Biochemist: The target is curlin from Pararhodobacter marinus: MIAFPKAALLAAALAMPASLPLASPAEASGGISINIAPSNAREARLLRLGLAAYALHQDIETNGHVTQQGAHNAAGIAQGATDQAIIHQDGTGHTGTVSQTGGHNAYGLFQFGQNTTSHVSQTGGQTGLTVQFGW

The starting 80-residue minibinder is: DENLEKALKKAFKFLKIIVETTGDLSEDEYLPATVTFSDGTEKPYKMSLFKSKKKKRYYVLKMISESNGETFTIEFEKEN

Structure prediction before any mutation:
């Protein structure tokens, strides 16, 4: 018996690295990141109040909170006493960090699906929201 | 874009809590939103999330592309 296409099967499996076109069907990971950054003080206050209301609704009593649902999710928050950070990961293989310096920052990072990655840095008085979906 | 619509539907299950507890933006109030796709492309949008005036138990997410004015509107039902 002659195993004629063994090298082709192995090459196909190994040839699916990150260098392939992003539009590869069904076998490629992909994602969408939606980043909301306020453009003025009113928008920043509304988003900050919204994040505080979300924390209250979820019974979150700390200024930094990580919620992880699923497997192989990693998260980290580095913040000061006047900062607020919420990380929510639902799914598999997410990595998310929020680093807050300079005080009075607020951030929400929400990751869904598979294999999203986000590293957020704030340097004082900043507010933002990121929602990611990976597949 | 079908993938953007799927992503927005999943995202706004969580963001409706913010609207329910803080009050909604008016239909004419927008937040800037940048959508980054997996190929690294960034597209600017503006976003509004508000209670539907026609369907009392629905929220409306409206996304308008800043580059070409294309509009996505998604309705989702308020959960008890």
């Amino acid at each position: 018996m002659i195993a004629f296409p063994k090298a082709a099967l192995l090459a196909a499996a190994l040839a699916m690295p990150a260098s392939l076109p992003l539009a590869s069907p069904a076998e490629a990971s992909g994602g969408i990141s939606i980043n909301i950054a306020p453009s003025n003080a009113r928008e920043a206050r509304l988003l900050r109040l919204g994040l505080a209301a979300y924390a209250l609704h979820q019974d979150i009593e700390t200024n930094g909170h990580v919620t992880q649902q699923g497997a192989h999710n990693a998260a980290g928050i580095a913040q000061g006493a006047t900062d607020q950070a919420i990380i929510h990961q639902d799914g598999t293989g997410h990595t998310g960090t929020v680093s807050q310096t300079g005080g009075h920052n607020a951030y929400g990072l929400f990751q869904f699906g598979q294999n999203t990655t986000s590293h957020v840095s704030q340097t004082g008085g900043q507010t933002g929201l990121t929602v990611q979906f990976g597949w | 874009d079908e993938n953007l619509e799927k992503a927005l539907k999943k995202a706004f299950k969580f963001l409706k809590i913010i609207v329910e507890t803080t009050g909604d933006l008016s239909e004419d109030e927008y937040l800037p939103a940048t959508v980054t796709f997996s190929d690294g492309t960034e597209k600017p949008y503006k976003m509004s999330l508000f209670k539907s005036k026609k369907k009392k138990r629905y929220y409306v997410l409206k996304m308008i592309s800043e580059s070409n004015g294309e509009t996505f509107t998604i309705e989702f039902e308020k959960e008890n």

Where do they meet?

Structural biologist: The binder's first helix lies across target strand residues, including F112, V131 and F133, and a target helix carrying Y54. The binder's first strand pairs with the target's G31 to A37. All structures and binding effects here are computed, not measured.

Biochemist: Is the binder mutation L15->Q predicted to improve on the start?

Structural biologist: No, it is a step backward. In the first helix, L15 grazes the target's L129 and V131, while the glutamine design has no reliable pose. A polar amide probably suits that greasy patch poorly.

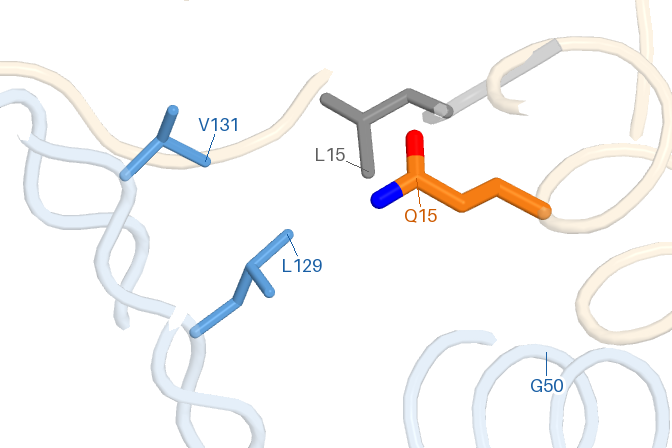
L15->Q near target L129 and V131, with the old side chain gray, the new orange and target residues blue. In every panel, a dashed line is a polar contact in that particular model; the text goes by what most predictions agree on, which may be fewer bonds.

Biochemist: Do K6->R, T21->A and E29->D give the target a stronger partner?

Structural biologist: Yes, a stronger one in the prediction, so all three stay. On the helix, position 6 newly brushes target F133, and 21 trades packing on target A53 for a light touch on L49. In a loop, the shorter D29 loosens the salt bridge to target R42. No single mutation can claim the credit.

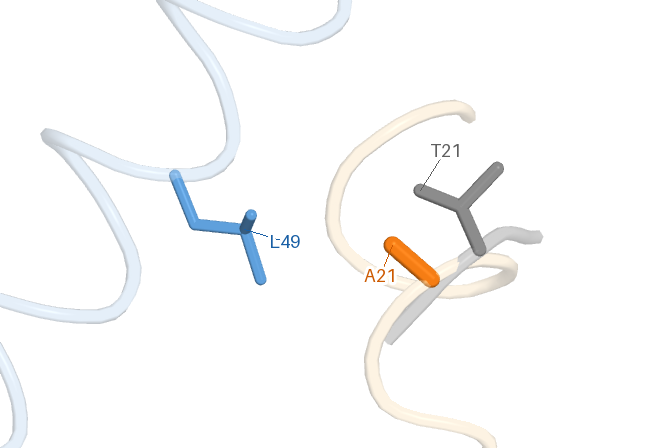
T21->A beside target L49.

Biochemist: After D1->F, A11->I and F14->W, does the binder attach better?

Structural biologist: No, it is predicted to attach less well. The N-terminal residue makes no lasting contact either way. On the helix, 11 keeps target V131, and 14 adds target F110 to Y54. The extra bulk may fit poorly, but the contacts don't explain the loss.

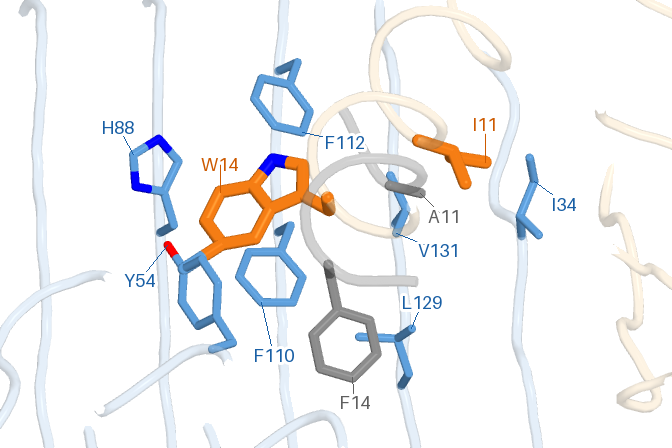
A11->I and F14->W near target Y54, F110 and V131.

Biochemist: Would L15->H strengthen the grip?

Structural biologist: No, the modelled grip weakens. Histidine loses leucine's light contact with target L129, the pose shifts, and binder L4 leaves target I34. As with glutamine, polarity seems unwelcome here.

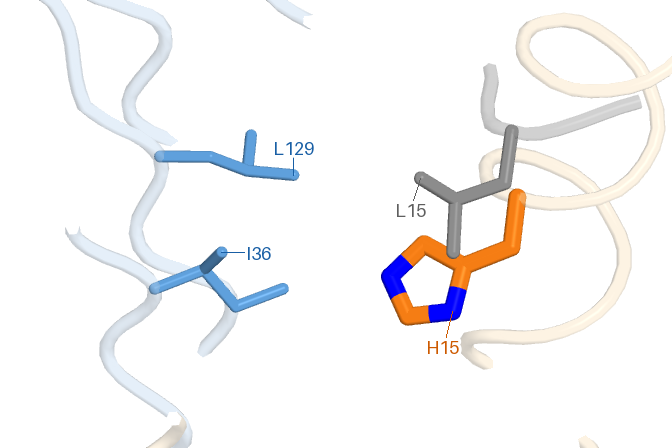
L15->H near target I36 and L129.

Biochemist: Does F14->M disrupt association?

Structural biologist: No, predicted association is essentially unaffected. Methionine keeps target Y54 and adds F110 and L129, so a flexible hydrophobic chain can apparently replace the ring. Without a gain, F14 stays.

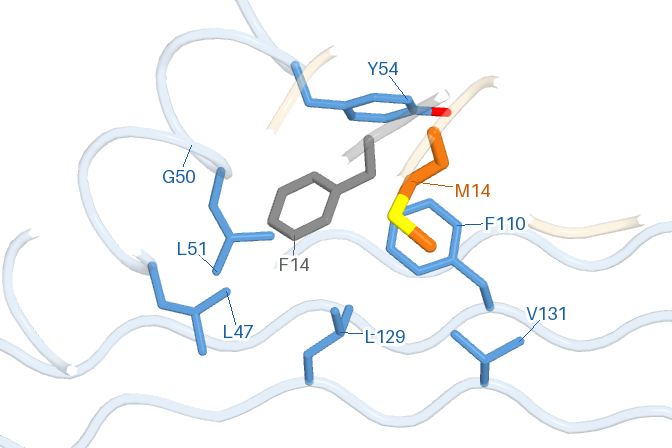
F14->M among target Y54, F110 and L129.

Biochemist: Is K13->P an improvement on the best design so far?

Structural biologist: Yes, a predicted improvement, and it is kept. Neither residue at this helix position holds the target steadily, though binder P32 gains target E43. Proline usually strains a helix, and the contacts leave its benefit unexplained.

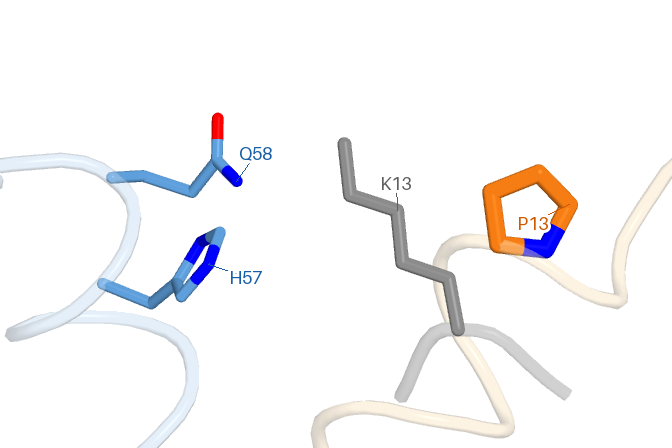
K13->P with target H57 and Q58.

Biochemist: Do A7->K, F14->D and T36->D make a stronger partner?

Structural biologist: No, a far weaker one by prediction, with no dependable pose. Previously, helix residue A7 rests on target F133, F14 sits among target aromatics, and strand residue T36 makes a backbone hydrogen bond with target S33. Burying charge is a plausible cost, but the mutations can't be separated.

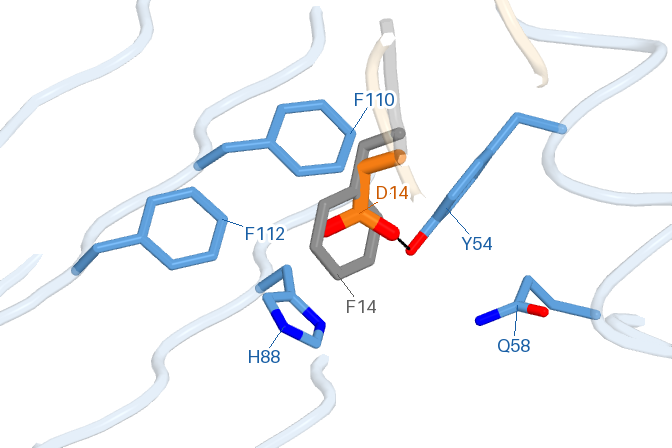
F14->D near target Y54, H88, F110 and F112.

Biochemist: Does the binder attach better after A11->N?

Structural biologist: No, it is expected to attach far less well. Alanine sits against target V131, whereas asparagine meets F112 instead. Binder K10 loses target F112, and P32 loses target E43. This snug, nonpolar spot probably cannot accommodate a larger, polar group.

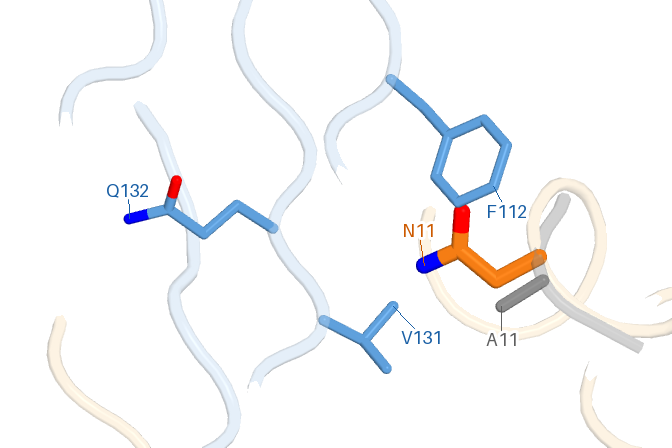
A11->N near target F112 and V131.

Biochemist: Would L31->V with A33->G tighten the grip?

Structural biologist: No, the predicted grip is much weaker, and the pose becomes uncertain. In the first strand, L31 leans on target I36 and E43, while A33 skims target I34 to I36. Valine has less reach and glycine can loosen a strand, so either could be responsible.

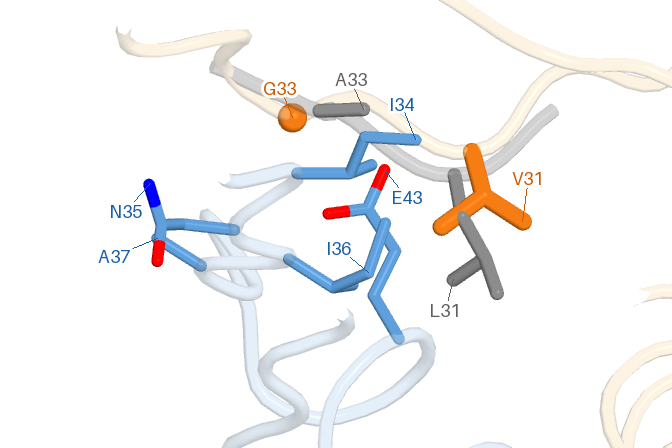
L31->V and A33->G near target I34, I36 and E43.

Biochemist: Do L31->I and F37->M disrupt association?

Structural biologist: Yes, predicted association suffers. Isoleucine keeps target E43 but loses I36, and neighbouring binder P32 swaps target P38 and E43 for S39. Further along the strand, methionine retains phenylalanine's contact with target I32. That suggests trouble around 31, without isolating it.

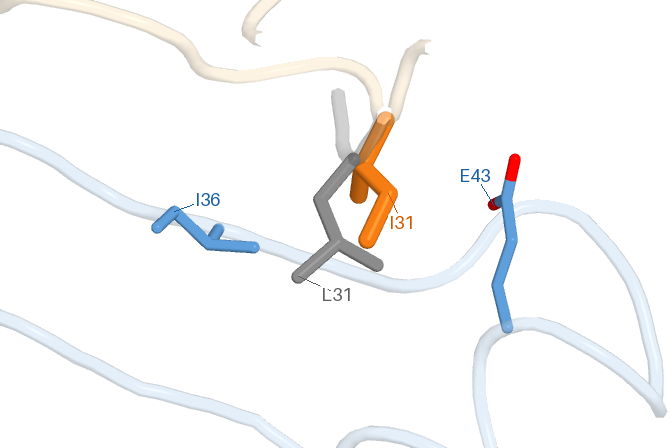
L31->I beside target I36 and E43.

Biochemist: Are F14->M and F37->R together an improvement?

Structural biologist: No, they are predicted to be roughly equal to the best design so far, which stands. M14 keeps target Y54 and F110, exchanging H88 and F112 for L129. R37 still contacts target I32, perhaps through its aliphatic stem.

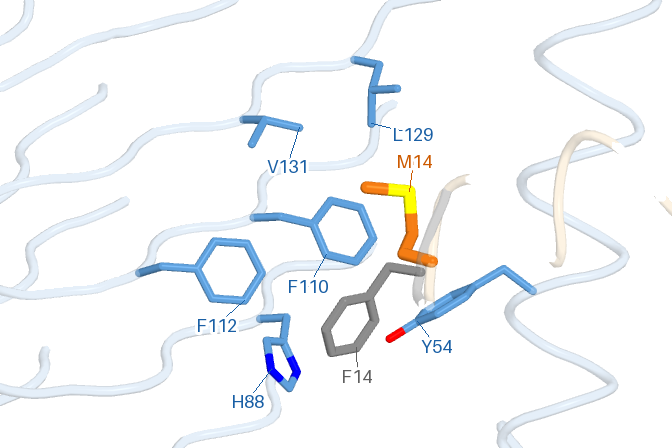
F14->M near target Y54, F110, F112 and L129.

Biochemist: Do F14->R and L31->N give the target a stronger partner?

Structural biologist: No, the computed partner is much weaker and has no trustworthy pose. F14's aromatic contacts and L31's hold on target I36 and E43 both depend on packing, which charged or polar replacements probably supply poorly.

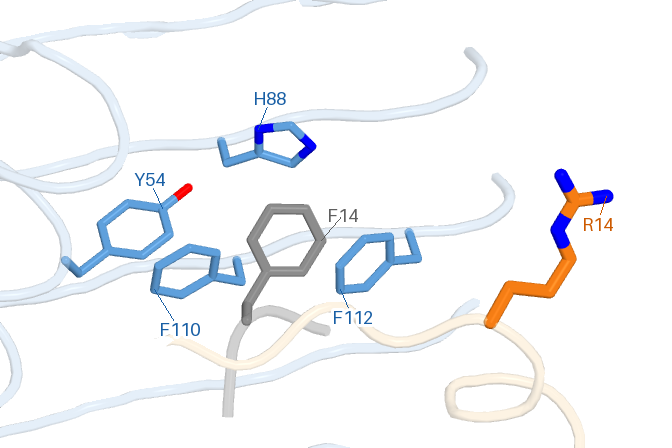
F14->R near target Y54, H88, F110 and F112.

Biochemist: After L4->I and T22->N, does the binder attach better?

Structural biologist: Yes, it attaches better in the model, and both carry forward. On the helix, I4 keeps target I32 but drops I34. In the following loop, N22 retains threonine's packing on target L46, adds L49 and hydrogen-bonds to L46's backbone. Binder L25 gains L46 too, and F14 trades target H88 and F112 for L51 and L129. The hydrogen bond may help, though it isn't tested alone.

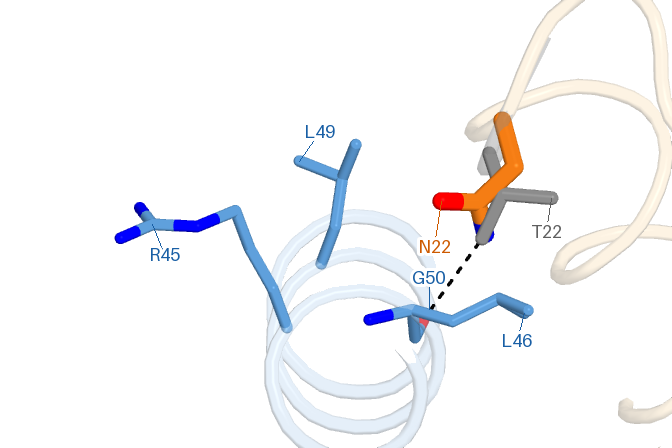
T22->N beside target L46 and L49.

Biochemist: Would A7->S and L31->V strengthen the grip?

Structural biologist: No, they greatly weaken the predicted grip. Position 7 moves from target I32 to F112 and F133, and its helix neighbours change partners too. V31 loses leucine's contacts with target I36, E43 and L47. Both designs containing V31 fare badly, which casts suspicion on it.

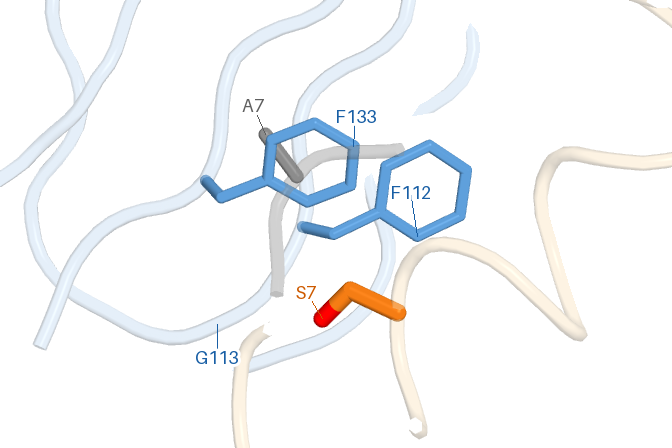
A7->S near target F112 and F133.

Biochemist: Does K10->R disrupt association?

Structural biologist: No, computed association barely changes, so K10 stays. Both long side chains reach from the helix to target F112 and F133. Arginine adds a salt bridge with target D90, perhaps too exposed to water to matter.

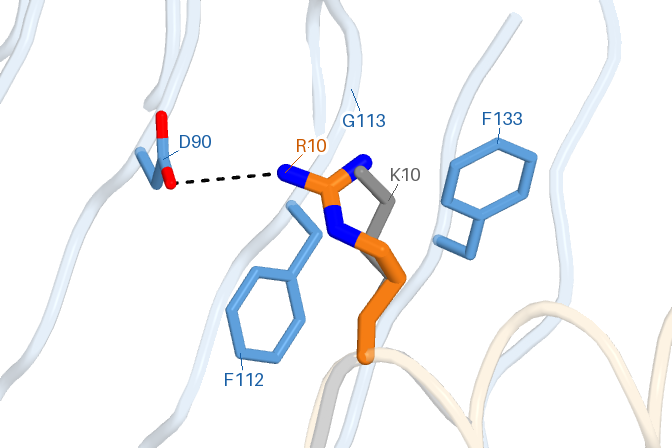
K10->R near target D90, F112 and F133.

Biochemist: Are N3->P and I17->S an improvement?

Structural biologist: Yes, a predicted improvement, and both are kept. P3 preserves asparagine's contacts with target I32 and W135, and proline often suits a helix's first turn. Further along, S17 keeps target A53 and Y54, adds G50, and replaces packing on H57 with a hydrogen bond. Binder L31 loses target I36. Either mutation could supply the gain.

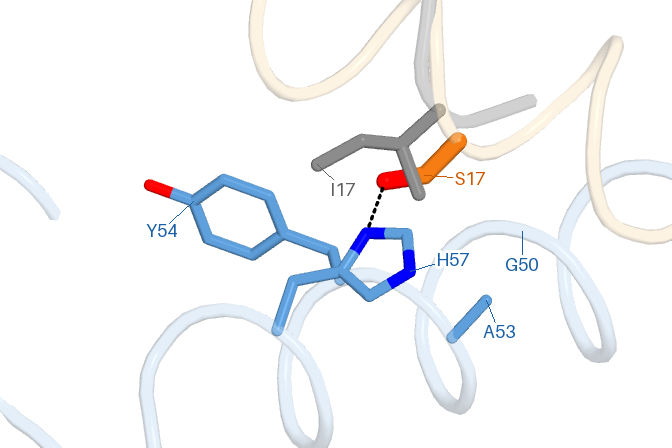
I17->S beside target G50, A53, Y54 and H57.

Biochemist: Which design is best overall?

Structural biologist: That one, combining N3->P, L4->I, K6->R, K13->P, I17->S, T21->A, T22->N and E29->D. It is predicted to bind far better than the start, with a confidently modelled interface: DEPIERALKKAFPFLKSIVEANGDLSEDDYLPATVTFSDGTEKPYKMSLFKSKKKKRYYVLKMISESNGETFTIEFEKEN

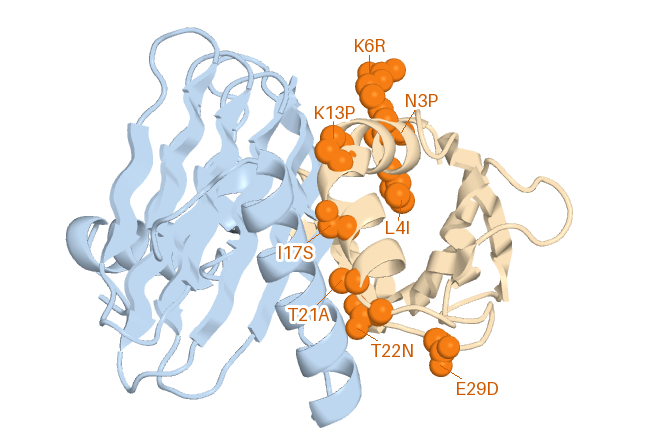
The final complex, with the target pale blue, the binder pale orange and side chains differing from the start as orange spheres.

Biochemist: What does this target want from a binder?

Structural biologist: The predictions favor a largely nonpolar helix face beside a paired strand. Binder I4, A7 and L8 cover target I32 and I34, small A11 fits against target V131, and phenylalanine or methionine at 14 meets target Y54, F110 and L129. Binder T34, T36 and S38 pair through their backbones with target N35, S33 and G31.

Along the target's helix, the favored design offers hydrogen bonds from S17 to H57 and from N22 to L46's backbone, plus a salt bridge from D29 to R42, although none is tested alone.

The clearest things to avoid are polar replacements for binder A11 and L15. Charge at 14 and replacements for A7 or L31 also look unfavorable, but that evidence comes only from combined mutations.